User: The target is oxalurate catabolism protein HpxZ: MEINLPEVLAEVIAVFEQYEKALISNDVAVLDQLFWQSPHTIRYGATENLYGYDAIVKFRASRSAIGLDRILKNTVITTYGRDFATANTEFVRANKTGRQSQTWMRTSDGWRVVAAHVSSI

The starting minibinder is: NMSEEEKLLIQAENALDDALSHLEFAIYLAKNEMDEESEEDQELLKRLKSAMKSTEKAFMSVSKARKLVSQ

Backbone model:
Amino acid sequence: MEINLPEVLAEVIAVFEQYEKALISNDVAVLDQLFWQSPHTIRYGATENLYGYDAIVKFRASRSAIGLDRILKNTVITTYGRDFATANTEFVRANKTGRQSQTWMRTSDGWRVVAAHVSSI
Amino acid sequence: NMSEEEKLLIQAENALDDALSHLEFAIYLAKNEMDEESEEDQELLKRLKSAMKSTEKAFMSVSKARKLVSQ
Repeated sequence: MEINLPEVLAEVIAVFEQYEKALISNDVAVLDQLFWQSPHTIRYGATENLYGYDAIVKFRASRSAIGLDRILKNTVITTYGRDFATANTEFVRANKTGRQSQTWMRTSDGWRVVAAHVSSI
Repeated sequence: NMSEEEKLLIQAENALDDALSHLEFAIYLAKNEMDEESEEDQELLKRLKSAMKSTEKAFMSVSKARKLVSQ
């Protein structure tokens, strides 16, 4: 299994940056597009456990647009073969430290998040 | 490096952020379980959204105060 093939890594870095830009600006449409539209997609957040794409979309519609700014630290993106990747990062938001893990898969429509976890320390 | 005043304002900001997170999920749950013909369910959702708006205003005010102290 090839790890961090340069062209594959560049693709995942681009979608990761697209995700972060959308998160900070609360671009709900882009955030929803970047998640895999499937009942198997899972997102665990600070207070919520969301099982399936529909739950994720419904939750984003209820989310406050305030206080979304954050600074990323120690970001590690790793690709495994051509169709699977993880993105892991620490972040600081309102001077709280947190971390986010994302599992990305290449689909026929592009890279999509299939699992995500955000927690605070 | 950081003043005691700034540290206290950061703590207040974090507490308000935690409250927003809980209200977001409470609103999500209320929407999922809502009977649109129930006046009680509609009032619950109204109260939660009002609470979130008030908390957002408080968060913004504390954030601005913290930034003034950190200059």

Reply: All structures and binding effects here are computed estimates, untested by experiment.

User: What happens with glutamine in place of the binder's Phe25 and lysine in place of Met52?

Reply: Predicted binding is weaker, so the starting design remains the template, the base for further edits. In it, Phe25 packs against target Thr47, Glu48 and Phe59, and Met52 against target Ser64. The polar replacements may suit this packing poorly, but their pose is uncertain.

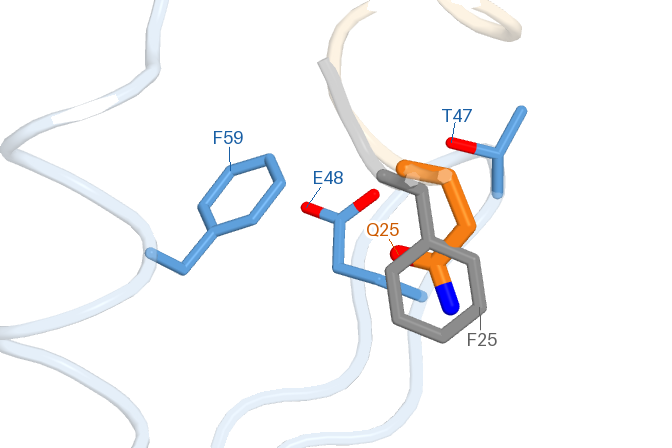
Glutamine in place of Phe25 near target Thr47, Glu48 and Phe59, with the old side chain gray, the new orange and target residues blue. Throughout, dashed lines are the polar contacts of just the one model drawn; the text goes by what most predictions agree on, which may be fewer bonds.

User: And tyrosine in place of both His22 and Phe25?

Reply: This design outperforms in silico and becomes the template. On the first helix, Tyr22 still touches target Thr47, and Tyr25 keeps phenylalanine's partners. Hydroxyl-bearing rings may suit this partly polar patch, though the unchanged contacts don't explain the gain.

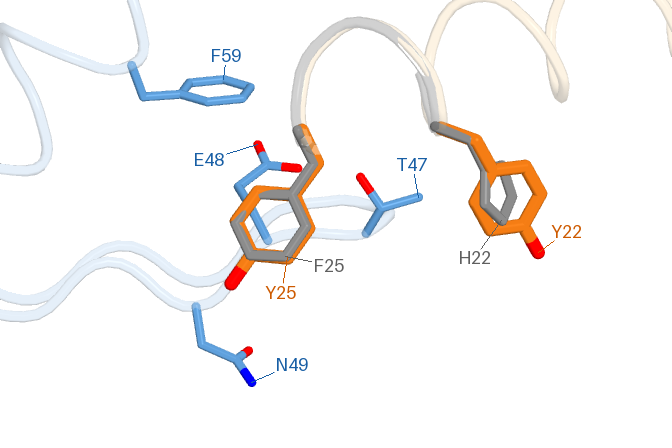
Tyrosines in place of His22 and Phe25, beside target Thr47, Glu48 and Phe59.

User: What about alanine in place of Tyr28 and tyrosine in place of Met52?

Reply: Predicted binding is much weaker, and the template stays. No reliable pose emerges. Alanine removes the ring lying against target Leu50, Lys58 and Phe59, while tyrosine may crowd target Ser64. Either could be responsible.

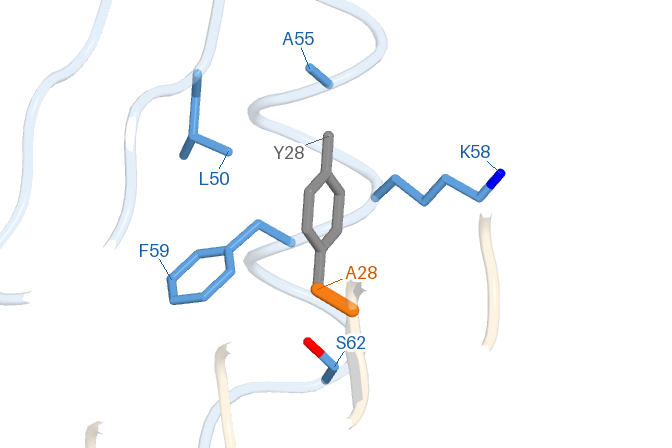
Alanine in place of Tyr28, overlaid on the template's pose near target Leu50, Lys58 and Phe59.

User: Arginine in place of Tyr25, with proline in place of Glu56?

Reply: The pair is computed to be highly unfavorable and is dropped. The binder's placement is unresolved, but arginine gives up aromatic packing on target Phe59. Proline cannot reproduce Glu56's hydrogen bond to target Ser64 and may distort the second helix.

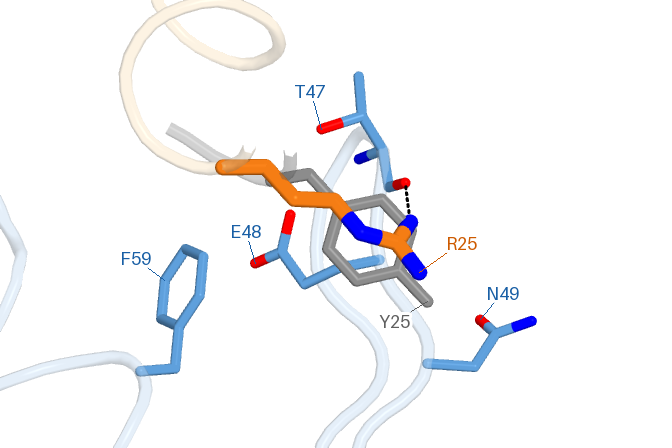
Arginine in place of Tyr25, near target Thr47, Glu48 and Phe59.

User: How does serine fare in place of both Ile10 and Glu24?

Reply: Predicted binding is stronger, making this the template. Ser10 only grazes target Asn95, where isoleucine packed. Ser24 loses glutamate's packing on target Ser64 but keeps the hydrogen bond to its backbone and the contacts with target Phe59 and Arg63. A small polar residue may fit this loop more easily, though neither edit is isolated.

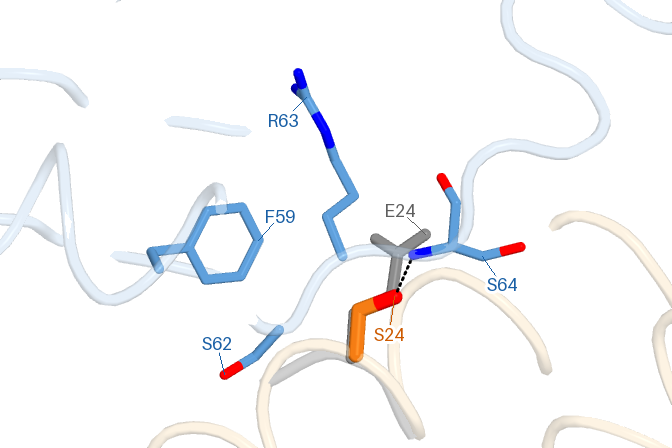
Serine in place of Glu24, beside target Phe59, Arg63 and Ser64.

User: Phenylalanine in place of Tyr25, and tyrosine in place of Met52?

Reply: This design underperforms badly in silico, with no dependable pose, and is set aside. Phenylalanine packs against target Thr47, Glu48 and Phe59 in the starting design, so suspicion falls more on the bulky Tyr52 beside target Ser64.

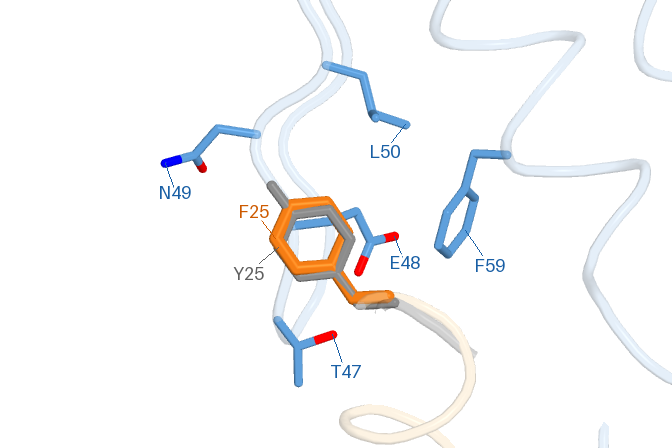
Phenylalanine in place of Tyr25, near target Thr47, Glu48 and Phe59.

User: What about leucine in place of Tyr28 and isoleucine in place of Glu56?

Reply: They are predicted to destabilize the complex greatly, so neither is kept. The new contacts are uncertain. Leucine offers target Leu50, Lys58 and Phe59 less surface than tyrosine, and isoleucine's side chain cannot hydrogen-bond to target Ser64.

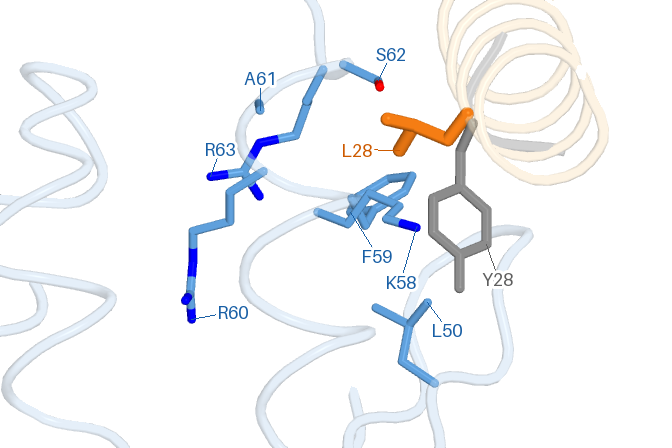
Leucine in place of Tyr28, overlaid on the template's pose near target Leu50, Lys58 and Phe59.

User: Lysine in place of Ile27, with tryptophan in place of Tyr28?

Reply: Predicted binding is far weaker, and the template stands. No pose can be trusted. Lysine puts a charge where isoleucine rests on target Ser62, and tryptophan may be too large for tyrosine's site against target Leu50, Lys58 and Phe59.

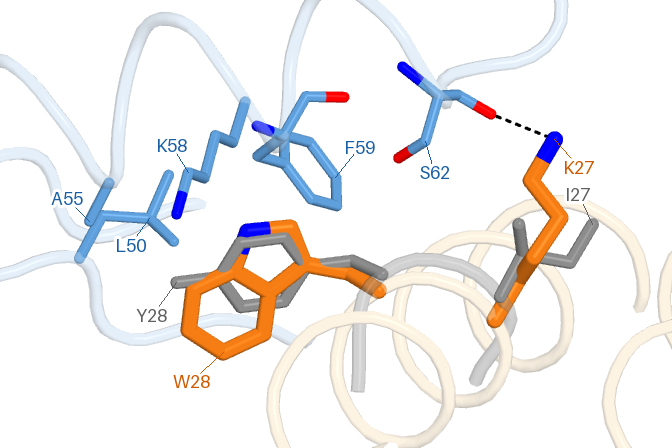
Lysine in place of Ile27 and tryptophan in place of Tyr28, near target Leu50, Lys58, Phe59 and Ser62.

User: And isoleucine in place of Glu13, with phenylalanine in place of Asp17?

Reply: These edits are computed to be favorable and join the template. Ile13 packs on target Ala94, which glutamate only brushed. Phe17 trades a salt bridge with target Arg93 for packing against target Gly67, Arg93 and Ala94. Binder Leu20 also gains contact with target Ser64 and Ile66. Nonpolar coverage here apparently outweighs the lost charge pair.

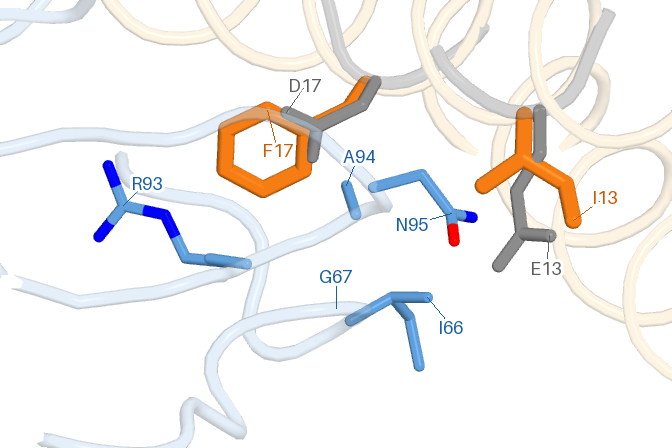
Isoleucine in place of Glu13 and phenylalanine in place of Asp17, beside target Gly67, Arg93 and Ala94.

User: Glutamate in place of Ser21, and isoleucine in place of Ala58?

Reply: Predicted binding is essentially unchanged, as is the template. Glu21 gains a salt bridge to target Arg63 but lies near the like-charged target Glu48 and lacks serine's backbone hydrogen bond to target Thr47. Binder position 58 makes no lasting contact either way, and binder Met60 leaves target Ile66. Gains and losses may cancel.

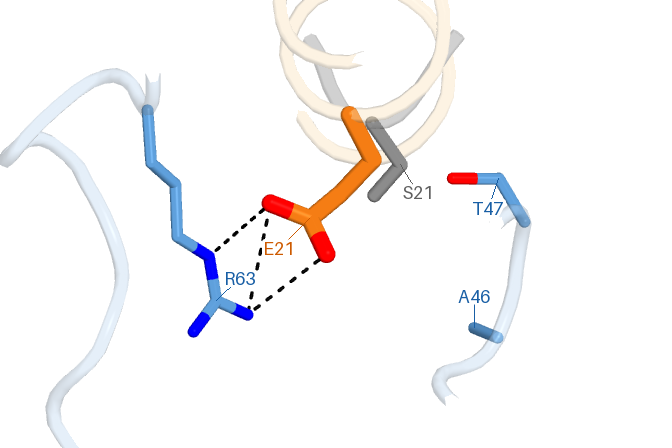
Glutamate in place of Ser21, near target Thr47 and Arg63.

User: What about tryptophan in place of Tyr25 and alanine in place of the binder's Phe59?

Reply: The design underperforms in silico and is not kept. Trp25 reaches target Leu50 but leaves target Thr47. Binder Phe59 covers target Ile66, Gly67 and Ala94, whereas alanine hardly reaches Ile66, which binder Met60 also loses. Uncovering that loop is a plausible cost.

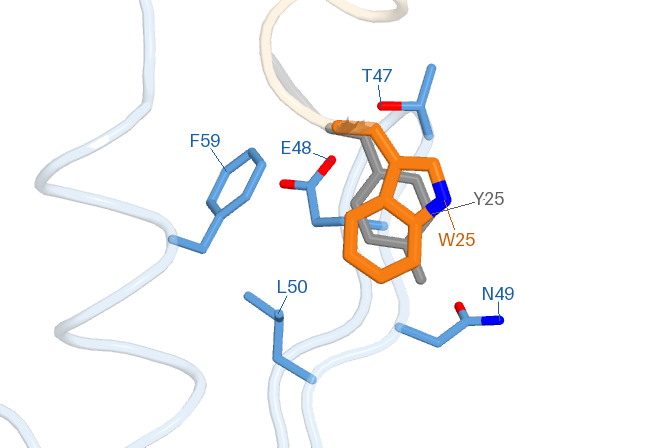
Tryptophan in place of Tyr25, near target Thr47, Glu48, Leu50 and Phe59.

User: Serine in place of Asn14, with leucine in place of Met52?

Reply: The pair is computed to be about neutral, so the template stays. Ser14 touches target Lys96 without asparagine's hydrogen bond, and leucine preserves methionine's packing on target Ser64. Binder Ser10 gains a backbone hydrogen bond to target Asn95, perhaps offsetting contacts lost by binder Leu20 and Ile27.

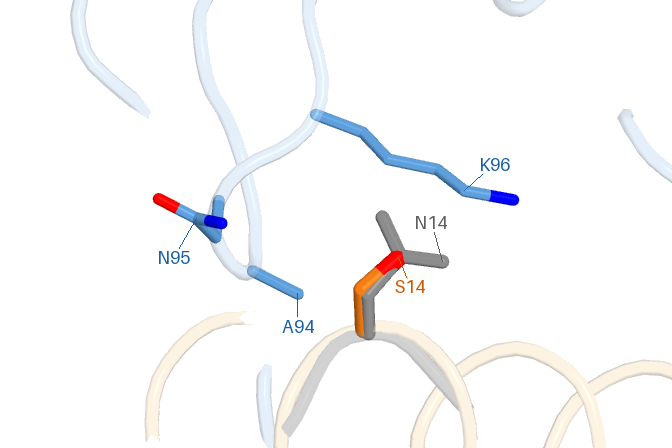
Serine in place of Asn14, near target Asn95 and Lys96.

User: And serine in place of Asn14 together with glutamate in place of Ser21?

Reply: This combination is predicted to stabilize the complex and becomes the template. Ser14 again loses the hydrogen bond to target Lys96. Glu21, still near target Glu48, now both pairs with target Arg63 and keeps the backbone hydrogen bond to target Thr47. Binder Phe17 also reaches target Leu68. Both edits appeared in neutral designs, so their value seems to depend on context.

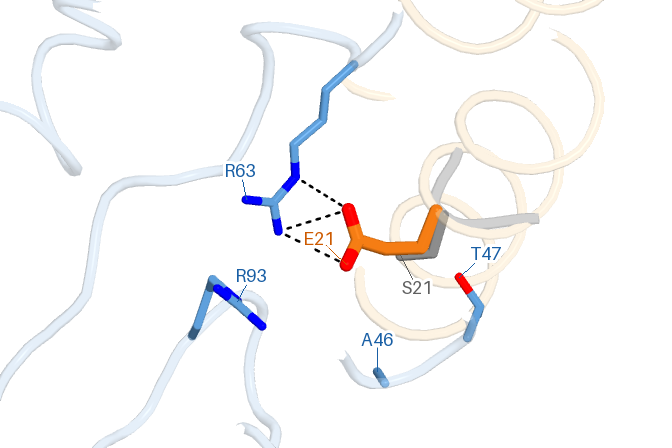
Glutamate in place of Ser21, beside target Thr47 and Arg63.

User: How about threonine in place of both Ser24 and Met52?

Reply: Predicted binding is much weaker, and both are discarded. Thr24 touches target Ser62 but loses the hydrogen bond to target Ser64's backbone. Thr52 and binder Leu20 also lose contact with that serine. A new hydrogen bond from binder Asn32 to target Lys58 apparently cannot compensate.

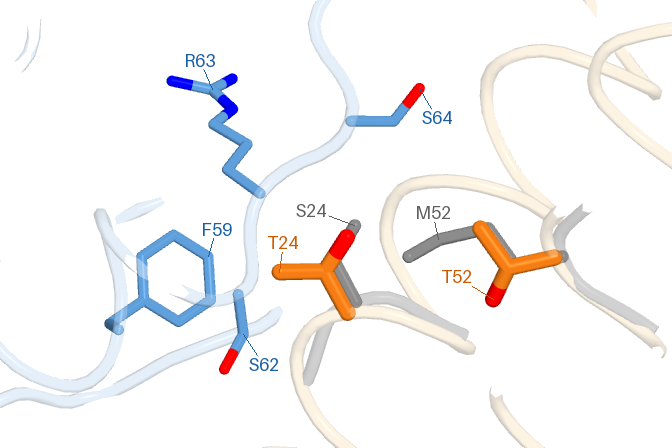
Threonines in place of Ser24 and Met52, near target Phe59, Ser62, Arg63 and Ser64.

User: Threonine in place of Glu56, and isoleucine in place of the binder's Phe59?

Reply: They are computed to be strongly unfavorable, leaving the template as it is. The model settles on no clear pose. Threonine may be too short for glutamate's hydrogen bond to target Ser64, and isoleucine may cover target Ile66 and Gly67 less well than a ring.

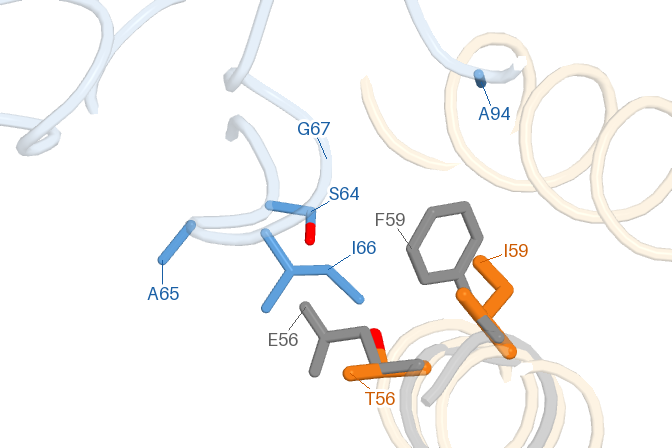
Threonine in place of Glu56 and isoleucine in place of binder Phe59, near target Ser64, Ile66 and Gly67.

User: Leucine in place of Tyr28, with lysine in place of Glu56?

Reply: This design underperforms by a wide margin in silico and is dropped. Leu28 keeps target Lys58 and Phe59 but misses target Leu50 and Ala55. Lys56 touches target Ser64 and Ile66 without glutamate's hydrogen bond, and binder Glu21 loses its bond to target Thr47. Any of these losses could contribute.

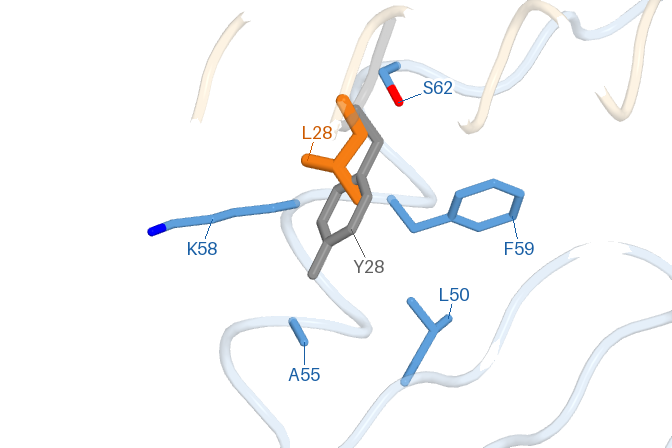
Leucine in place of Tyr28, near target Leu50, Ala55, Lys58 and Phe59.

User: Which design is best overall?

Reply: The template carrying Ser10, Ile13, Ser14, Phe17, Glu21, Tyr22, Ser24 and Tyr25 far outperforms the start in silico, with a confidently modeled interface: NMSEEEKLLSQAISALFDALEYLSYAIYLAKNEMDEESEEDQELLKRLKSAMKSTEKAFMSVSKARKLVSQ

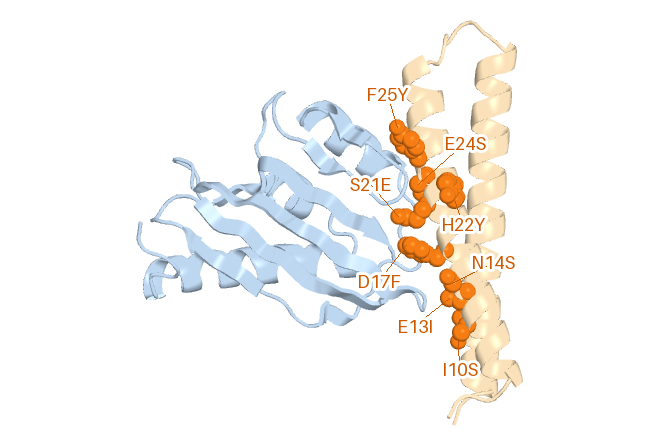
The final complex, with the target pale blue, the binder pale orange and side chains that differ from the start as orange spheres.

User: What does this target want from a binder?

Reply: The predictions favor tyrosines at binder positions 22, 25 and 28, covering the target from Thr47 to Leu50 and Phe59, and nonpolar Ile13 and Phe17 around target Ala94. At the target's Arg63 to Gly67 loop, they favor small polar Ser24, hydrogen-bonding Glu56, aromatic Phe59, and methionine or perhaps leucine at 52. Binder Asp18 pairs with target Lys96, and Glu21, best alongside Ser14, with target Arg63.

They disfavor replacing binder Tyr28, Glu56 or Phe59, putting glutamine, arginine or tryptophan at 25 or tyrosine at 52, and losing hydrogen bonds to target Ser64. Because edits come in pairs, each single preference remains an inference.